# Mutations in a minibinder against Idiomarina cytochrome c

The surface that the binder covers on cytochrome c from Idiomarina consists mostly of loops, with a helical stretch alongside. It presents aliphatic and aromatic side chains among glycines and polar residues. The binder is a helical protein of 70 residues.

Target sequence: MNIQSTLKIAVVAASAFAFFFAQPAEAADGKNAYKKYCQACHQPAGKGLAGVFPPLADNPNIKDKPDYIAQTIVKGKSGAVTVNGTTYNGSMPPMAYLKDTDIAAIVNYVNTELANGSSTIQADAVAGSR

Starting binder sequence: DLLEQFAEIYEEAQRRGLTSEPSRRFRSLYRLIRRMIRESDDDDAPPAAMQASFSAARRLAREVERELAQ

The two are predicted to dock like this:
């Protein structure tokens, strides 16, 4: 094989290798962190538990409010909230013990996958919510 | 023990056939708590989820107790 053919093969292999490393892992981490820390209460797909835990799915109170979602995770929330006409009067304990990277991943998953938002944040933005 | 109190309220509400919204929500939440306890031996339920569930159940249990007293 001539030098030109060898170089073409190496270029193609390098491109495939770089593409493999460029895959986003952040979305997968958000879904897994949600399952581990949030799903017991907010249920699969964020549907909530009627009259007990508010839905995150299709929730206009949180849609595209990533700082509000992060603050709620860190500081907790209590008292009455109304979501889509249903009132919930309970307590979400603070979860400030979660790492900023896990909180950012959860916020981005909740906003973009459950609440139909488009905003995302990075882990350093979570510090402002503490 | 708070879990024993919940179990007693659950059984009496079932026996009396209560259909009120507080009774239905309490029974759903009690089943969730039992599931989380059962599954914690395989994978830990997050402490926040358990705490929130107990707090919500305590509120609902008071409503069901008032109904049972009528």
């Amino acid at each position: 094989m001539n030098i030109q053919s060898t170089l073409k093969i190496a270029v193609v292999a390098a491109s495939a290798f770089a593409f493999f490393f460029a895959q986003p892992a952040e979305a997968a981490d958000g879904k897994n962190a949600y399952k581990k820390y949030c799903q017991a209460c907010h249920q699969p797909a964020g549907k909530g538990l009627a009259g007990v835990f508010p839905p995150l799915a299709d929730n206009p109170n949180i849609k595209d409010k990533p700082d509000y979602i992060a603050q709620t995770i860190v500081k907790g929330k209590s008292g009455a909230v109304t979501v889509n006409g249903t009132t919930y009067n309970g307590s979400m304990p603070p979860m400030a013990y979660l790492k900023d990277t896990d909180i950012a991943a959860i916020v981005n998953y909740v906003n973009t996958e459950l609440a139909n938002g488009s905003s995302t944040i990075q882990a350093d933005a979570v510090a402002g919510s503490r | 023990d708070l879990l024993e109190q919940f179990a007693e309220i659950y059984e009496e509400a079932q026996r009396r056939g209560l259909t009120s919204e507080p009774s239905r929500r309490f029974r759903s939440l009690y089943r969730l708590i039992r599931r989380m306890i059962r599954e914690s031996d395989d994978d830990d339920a997050p402490p926040a989820a358990m705490q929130a569930s107990f707090s919500a159940a305590r509120r609902l249990a008071r409503e069901v107790e008032r109904e049972l007293a009528q």

At the start, Arg25 and Leu29 of binder helix 2 cover the target loop from Gly51 to Phe53. On binder helix 3, Ala48 meets target Met95, Gln51 and Ala52 rest against target Pro93, and Arg59 hydrogen-bonds to the backbone of target Asn89.

All structures here are predictions, and every binding outcome is computed from their interfaces rather than measured. Each step mutates the parent sequence, meaning the best design so far, and is compared with it.

## Helix 3 and the target loops

The first step puts lysine in place of binder Ala52, which lies against target Pro93, and glutamate in place of binder Arg59, the partner of target Asn89. The design ranks lower, and no reliable complex is predicted. Lysine may be too long for the site, and glutamate cannot donate arginine's hydrogen bond, but their effects are not separated.

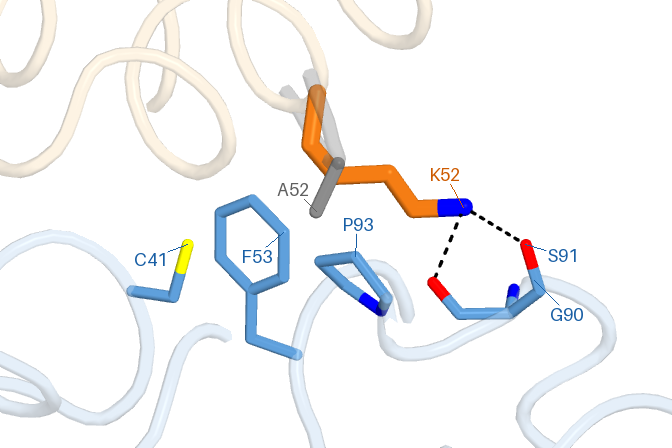
Lysine (orange) in place of binder Ala52 (gray), with target residues in blue, including Phe53 and Pro93. The close-ups each come from a single predicted structure, whose polar contacts are dashed; the text follows the consensus of the predictions, so the two can differ.

Next comes tryptophan in place of binder Ala56, which grazes target Val52, with leucine in place of the hydrogen-bonding Arg59. Predicted affinity decreases, and the binder's placement becomes uncertain. Crowding by the indole ring, loss of the polar contact, or both could be responsible.

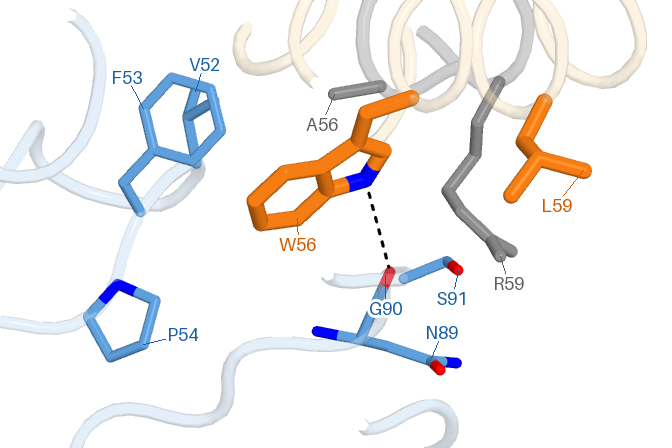
Tryptophan and leucine in place of binder Ala56 and Arg59, near target Val52, Phe53 and Asn89.

## Helix 2 and the following loop

Leucine in place of binder Arg25, which covers target Gly51 and Val52, is paired with tryptophan in place of Pro46, a binder loop residue just reaching target Lys36. The ranking is essentially unchanged, and the parent sequence stays. Leu25 keeps only the Val52 contact, Trp46 finds no lasting partner, and binder Ala45 settles against Lys36. These shifts may offset one another.

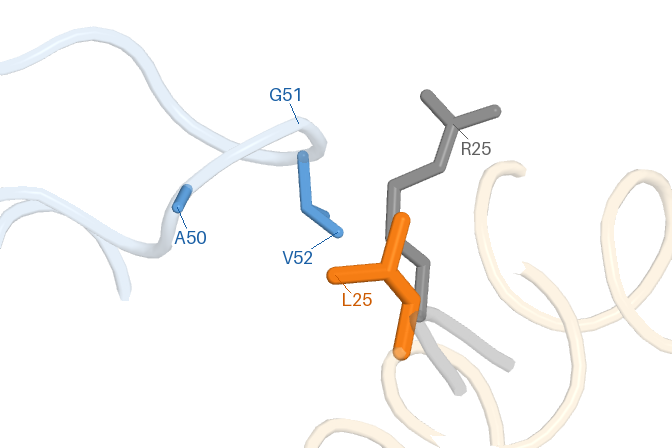
Leucine in place of binder Arg25, beside target Ala50, Gly51 and Val52.

Asparagine in place of binder Arg25 alters the same contact with target Gly51 and Val52, this time as a single mutation. It ranks lower and yields no dependable binding geometry. In this parent sequence, a short polar side chain may cover too little of the loop to hold the binder in position.

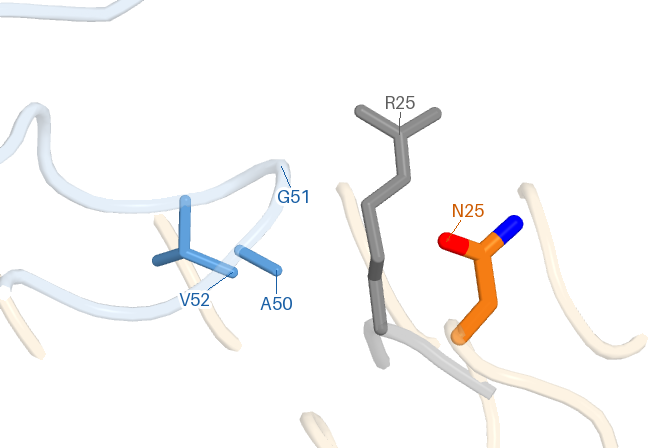
Asparagine in place of binder Arg25, beside target Ala50, Gly51 and Val52.

The next step places isoleucine in place of Arg27, a helix 2 residue with no persistent target contact. Predicted affinity increases, and this design becomes the parent sequence. Ile27 also stays clear of the target, so the contacts do not explain the gain.

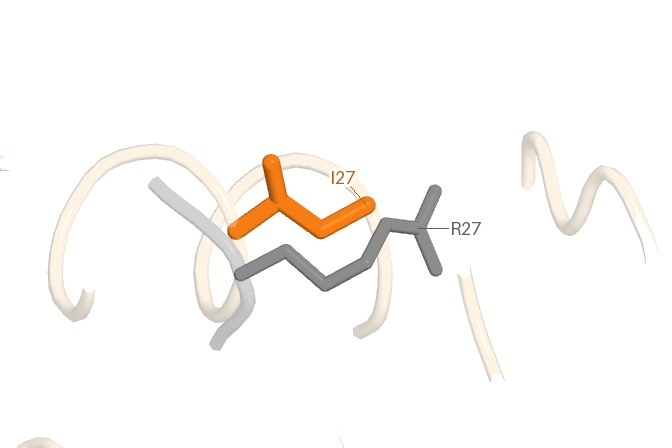
Isoleucine in place of binder Arg27.

Lysine in place of Arg35 on helix 2 comes with valine in place of Ala45 in the binder loop; neither original residue steadily engages the target. The pair ranks higher and is carried forward. Lys35 has no regular partner, Val45 brushes target Ala40, and binder Pro46 now rests on target Tyr37. Meanwhile, binder Arg25 leaves target Val52 and binder Gln51 leaves target Pro93. A better-seated loop could explain the gain, though neither mutation can be credited alone.

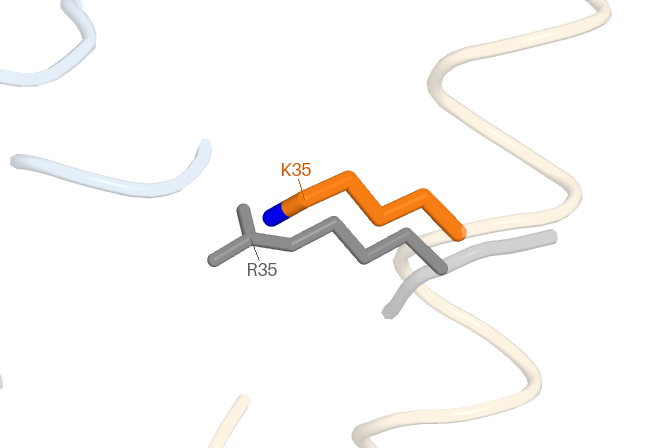
Lysine in place of binder Arg35.

Serine in place of binder Pro46 changes the residue now lying on target Tyr37. This design ranks lower. Ser46 only skims target Lys36 and Tyr37, although binder Arg25 regains target Val52. Proline restricts the backbone and its ring packs well against aromatic side chains, and both properties may matter once the loop meets Tyr37.

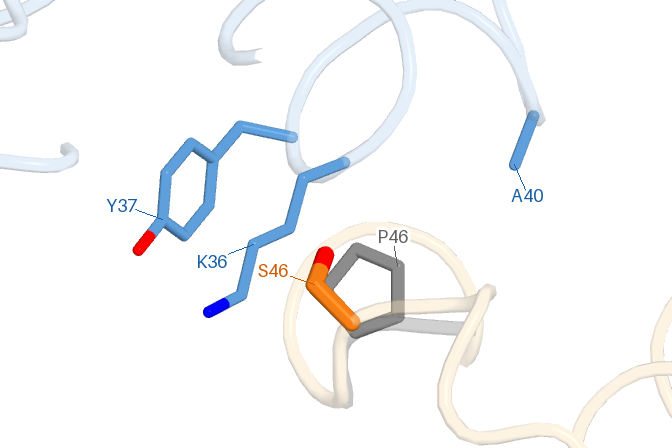
Serine in place of binder Pro46, near target Lys36, Tyr37 and Ala40.

## The helices around target Val52 and Phe53

On helix 3, serine goes in place of Leu60, which makes only glancing contact with target Val52. Predicted affinity decreases sharply. Ser60 has no stable target contact, while binder Arg25 again reaches Val52. So marginal a contact hardly accounts for the loss; leucine may instead support the packing between the binder's own helices.

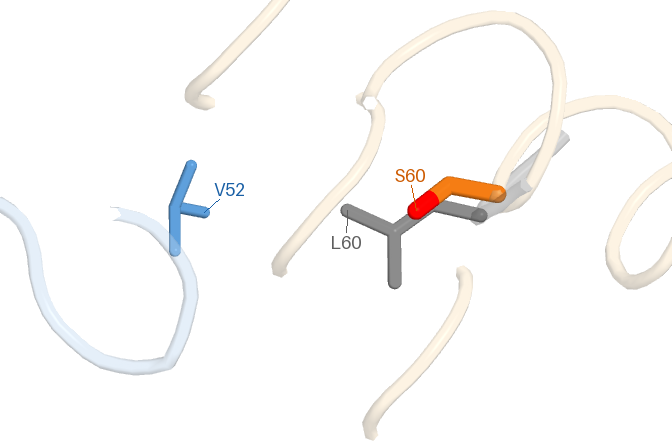
Serine in place of binder Leu60, with target Val52.

Tyrosine in place of binder Leu29 alters a side chain nestled among target Leu49, Val52 and Phe53. The design ranks far lower, with no well-defined complex. This nonpolar patch probably fits leucine closely and cannot accommodate a larger, rigid ring bearing a hydroxyl group.

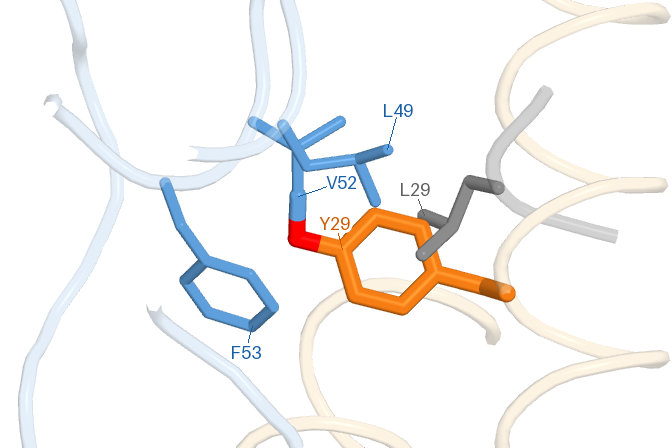
Tyrosine in place of binder Leu29, with target Leu49, Val52 and Phe53.

The following step introduces tryptophan in place of Ser53, a helix 3 residue in light contact with target Cys41 and Phe53. A large decrease in predicted affinity follows, and the binder cannot be placed reliably. The serine probably occupies a narrow gap with no room for an indole.

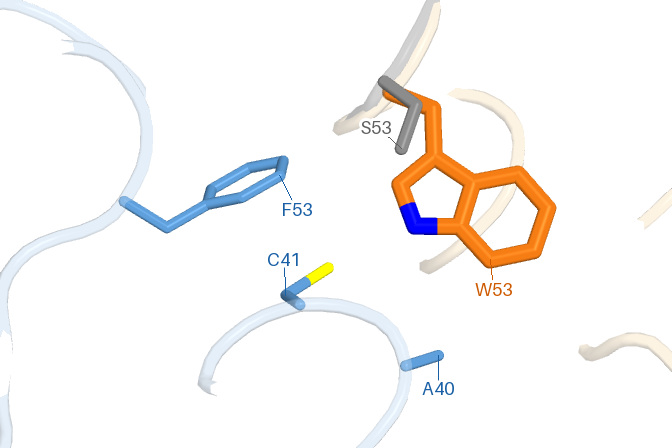
Tryptophan in place of binder Ser53, near target Ala40, Cys41 and Phe53.

Helix 2 then receives lysine in place of Arg25, which lies on target Gly51, and alanine in place of Leu32, which lies on target Phe53. The result ranks lower. Lys25 contacts target Gly51 and Val52 and hydrogen-bonds to the Gly51 backbone, but Ala32 merely grazes target Gln43 and Leu49. Binder Ala48 also loses target Pro93, and binder Arg59 loses its bond to target Asn89. The lost contacts plausibly outweigh the new hydrogen bond, though the mutations are not tested separately.

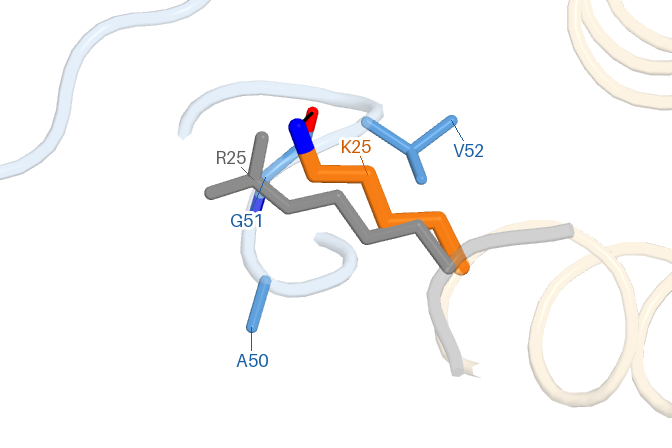
Lysine in place of binder Arg25, beside target Ala50, Gly51 and Val52.

Glycine in place of binder Ala56 removes a methyl group at the edge of target Val52. Predicted affinity decreases. Gly56 makes no consistent contact, although binder Arg25 picks up Val52. Glycine may loosen helix 3 and leave a small gap; together with the earlier tryptophan design, this suggests that alanine is a suitable size here.

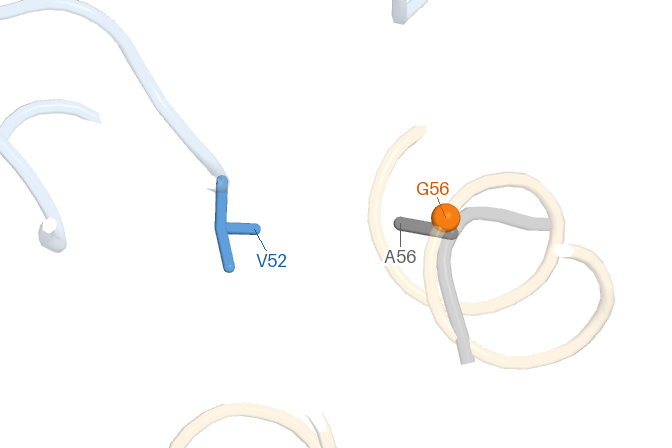
Glycine in place of binder Ala56, with target Val52.

## The rim of the interface and the start of helix 3

Alanine in place of Glu21 removes a charge from helix 2, at a position without a steady target partner. The design ranks higher and becomes the parent sequence. Ala21 remains off the target, while binder Arg25 adds contact with target Val52. That contact also appears in lower-ranking designs, so an indirect effect, perhaps on the helix or the binder's charge, seems more likely.

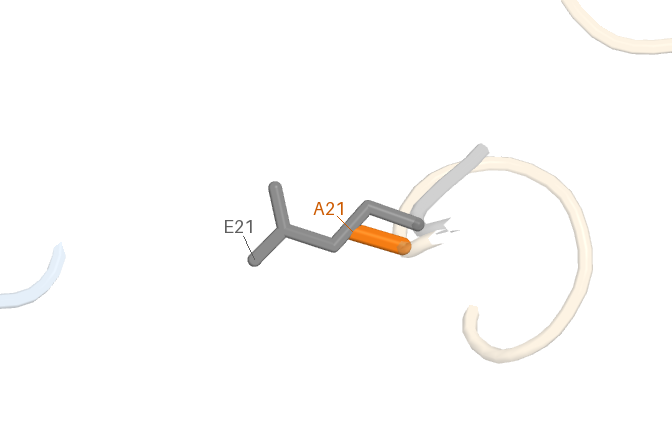
Alanine in place of binder Glu21.

Asparagine in place of binder Arg25, which now spans target Gly51 and Val52, is combined with leucine in place of Ile33, a helix 2 residue lacking lasting target contact. Predicted affinity holds about level, and neither mutation is kept. Asn25 retains only Gly51, and Leu33 stays off the target. Binder Leu32 gains target Leu49 as binder Ala48 loses target Pro93, so gains and losses may balance.

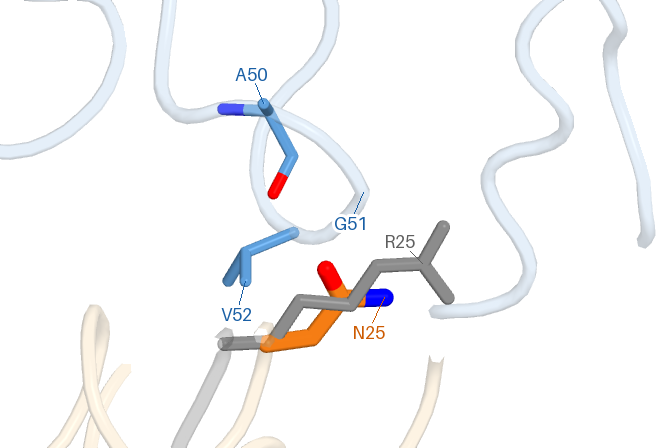
Asparagine in place of binder Arg25, with target Ala50, Gly51 and Val52.

Histidine goes in place of binder Arg59, which in this parent sequence only brushes target Asn89 and Gly90. The design ranks about the same, and arginine is retained. His59 has no sustained contact, which suggests that this position contributes little in this background.

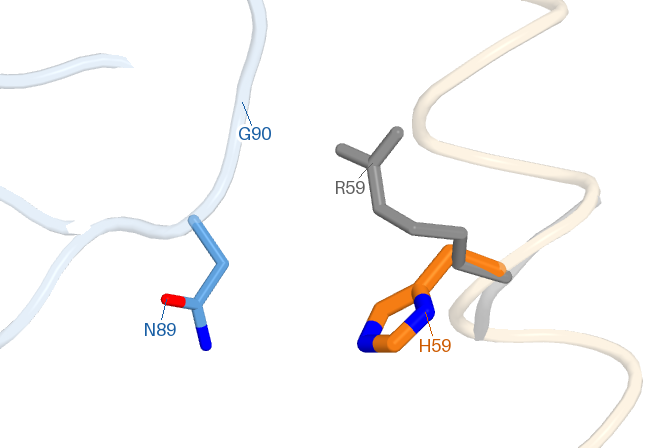
Histidine in place of binder Arg59, near target Asn89 and Gly90.

Another step pairs asparagine in place of binder Arg25, still over target Gly51 and Val52, with isoleucine in place of Gln51, a helix 3 residue currently without a stable partner. Predicted affinity increases, and both mutations enter the parent sequence. Asn25 touches only Gly51, but Ile51 sits against target Pro93 and binder Ala48 gains target Met95. Because asparagine brings no gain in its earlier designs, nonpolar packing by isoleucine is the likelier cause, although no variant isolates it.

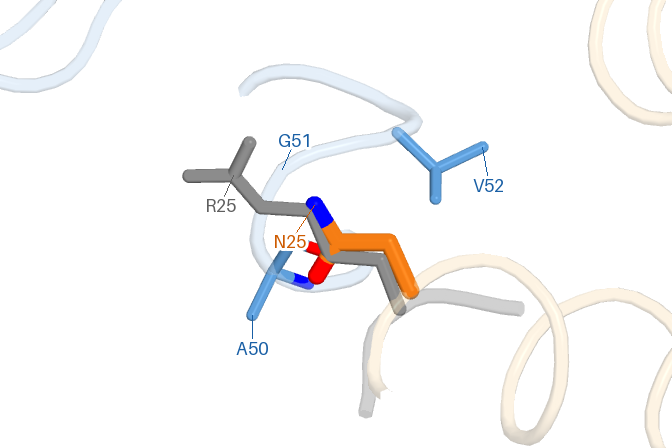
Asparagine in place of binder Arg25, next to target Ala50, Gly51 and Val52.

In the binder loop, glutamate in place of Asp44 lengthens an acidic side chain that just reaches target Lys36. There is no appreciable change in rank, and the mutation is not adopted. Glu44 meets Lys36 just as lightly, consistent with a peripheral site that accepts either length.

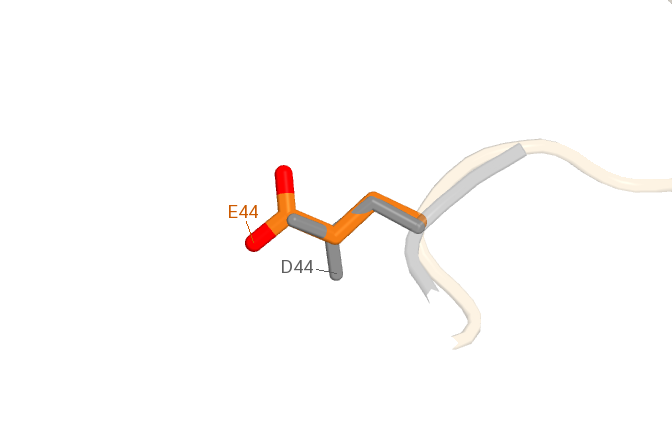
Glutamate in place of binder Asp44.

Aspartate in place of binder Pro46, which rests on target Tyr37, accompanies threonine in place of binder Ser53, which skims target Cys41 and Phe53. This pair ranks far lower, and the prediction settles on no clear arrangement. Losing the proline ring may unseat the loop, while branched threonine may crowd a tight site or strain the helix; either could dominate.

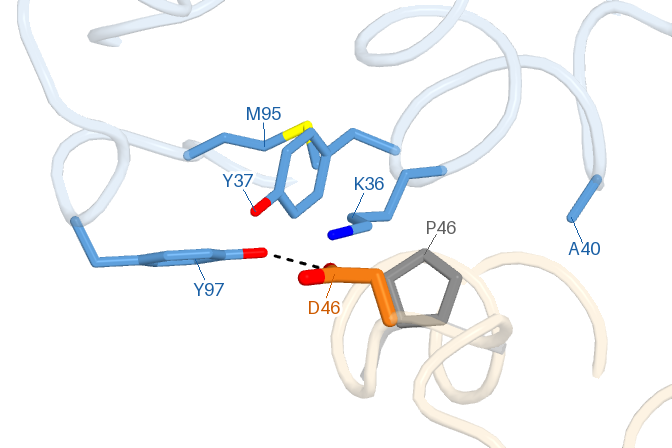
Aspartate in place of binder Pro46, near target Lys36, Tyr37, Met95 and Tyr97.

## The interface as a whole

The best design carries Ala21, Asn25, Ile27, Lys35, Val45 and Ile51. It ranks far higher than the starting sequence, and its interface is predicted with confidence.

Final binder sequence: DLLEQFAEIYEEAQRRGLTSAPSRNFISLYRLIRKMIRESDDDDVPPAAMIASFSAARRLAREVERELAQ

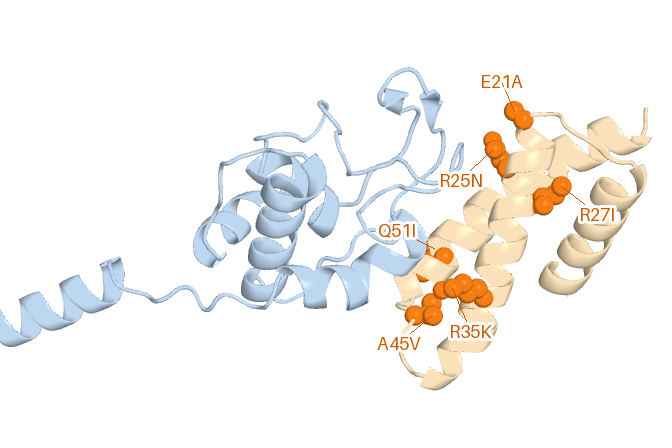
The final complex, with the target in pale blue, the binder in pale orange and the side chains that differ from the start as orange spheres.

The predictions favor a closely fitted, mostly nonpolar binding face. On helix 2, this means aliphatic side chains: Leu29 against target Leu49, Val52 and Phe53, Leu32 against target Phe53, and Met36 against target Ala40. In the binder loop, proline at position 46 suits target Tyr37. On helix 3, small Ala48 and Ala52 join Ile51 around target Pro93, with Ala48 also reaching target Met95.

Polar positions at the rim appear more adaptable. Binder Asn25 against target Gly51 is acceptable in some backgrounds, and although binder Arg59 bonds to the target Asn89 backbone in the final model, histidine ranks similarly in an earlier parent sequence. Residues with little or no target contact also count, with the predictions preferring binder Ala21, Ile27 and Leu60.

The predictions disfavor tyrosine at binder position 29, tryptophan at 53, serine at 46 or 60, and glycine at 56. Paired mutations also suggest, less firmly, avoiding large side chains at 52 and 56 and a shortened one at 32. Overall, they favor small residues where helix 3 approaches the target closely and medium-sized hydrophobic ones over the target's nonpolar loops.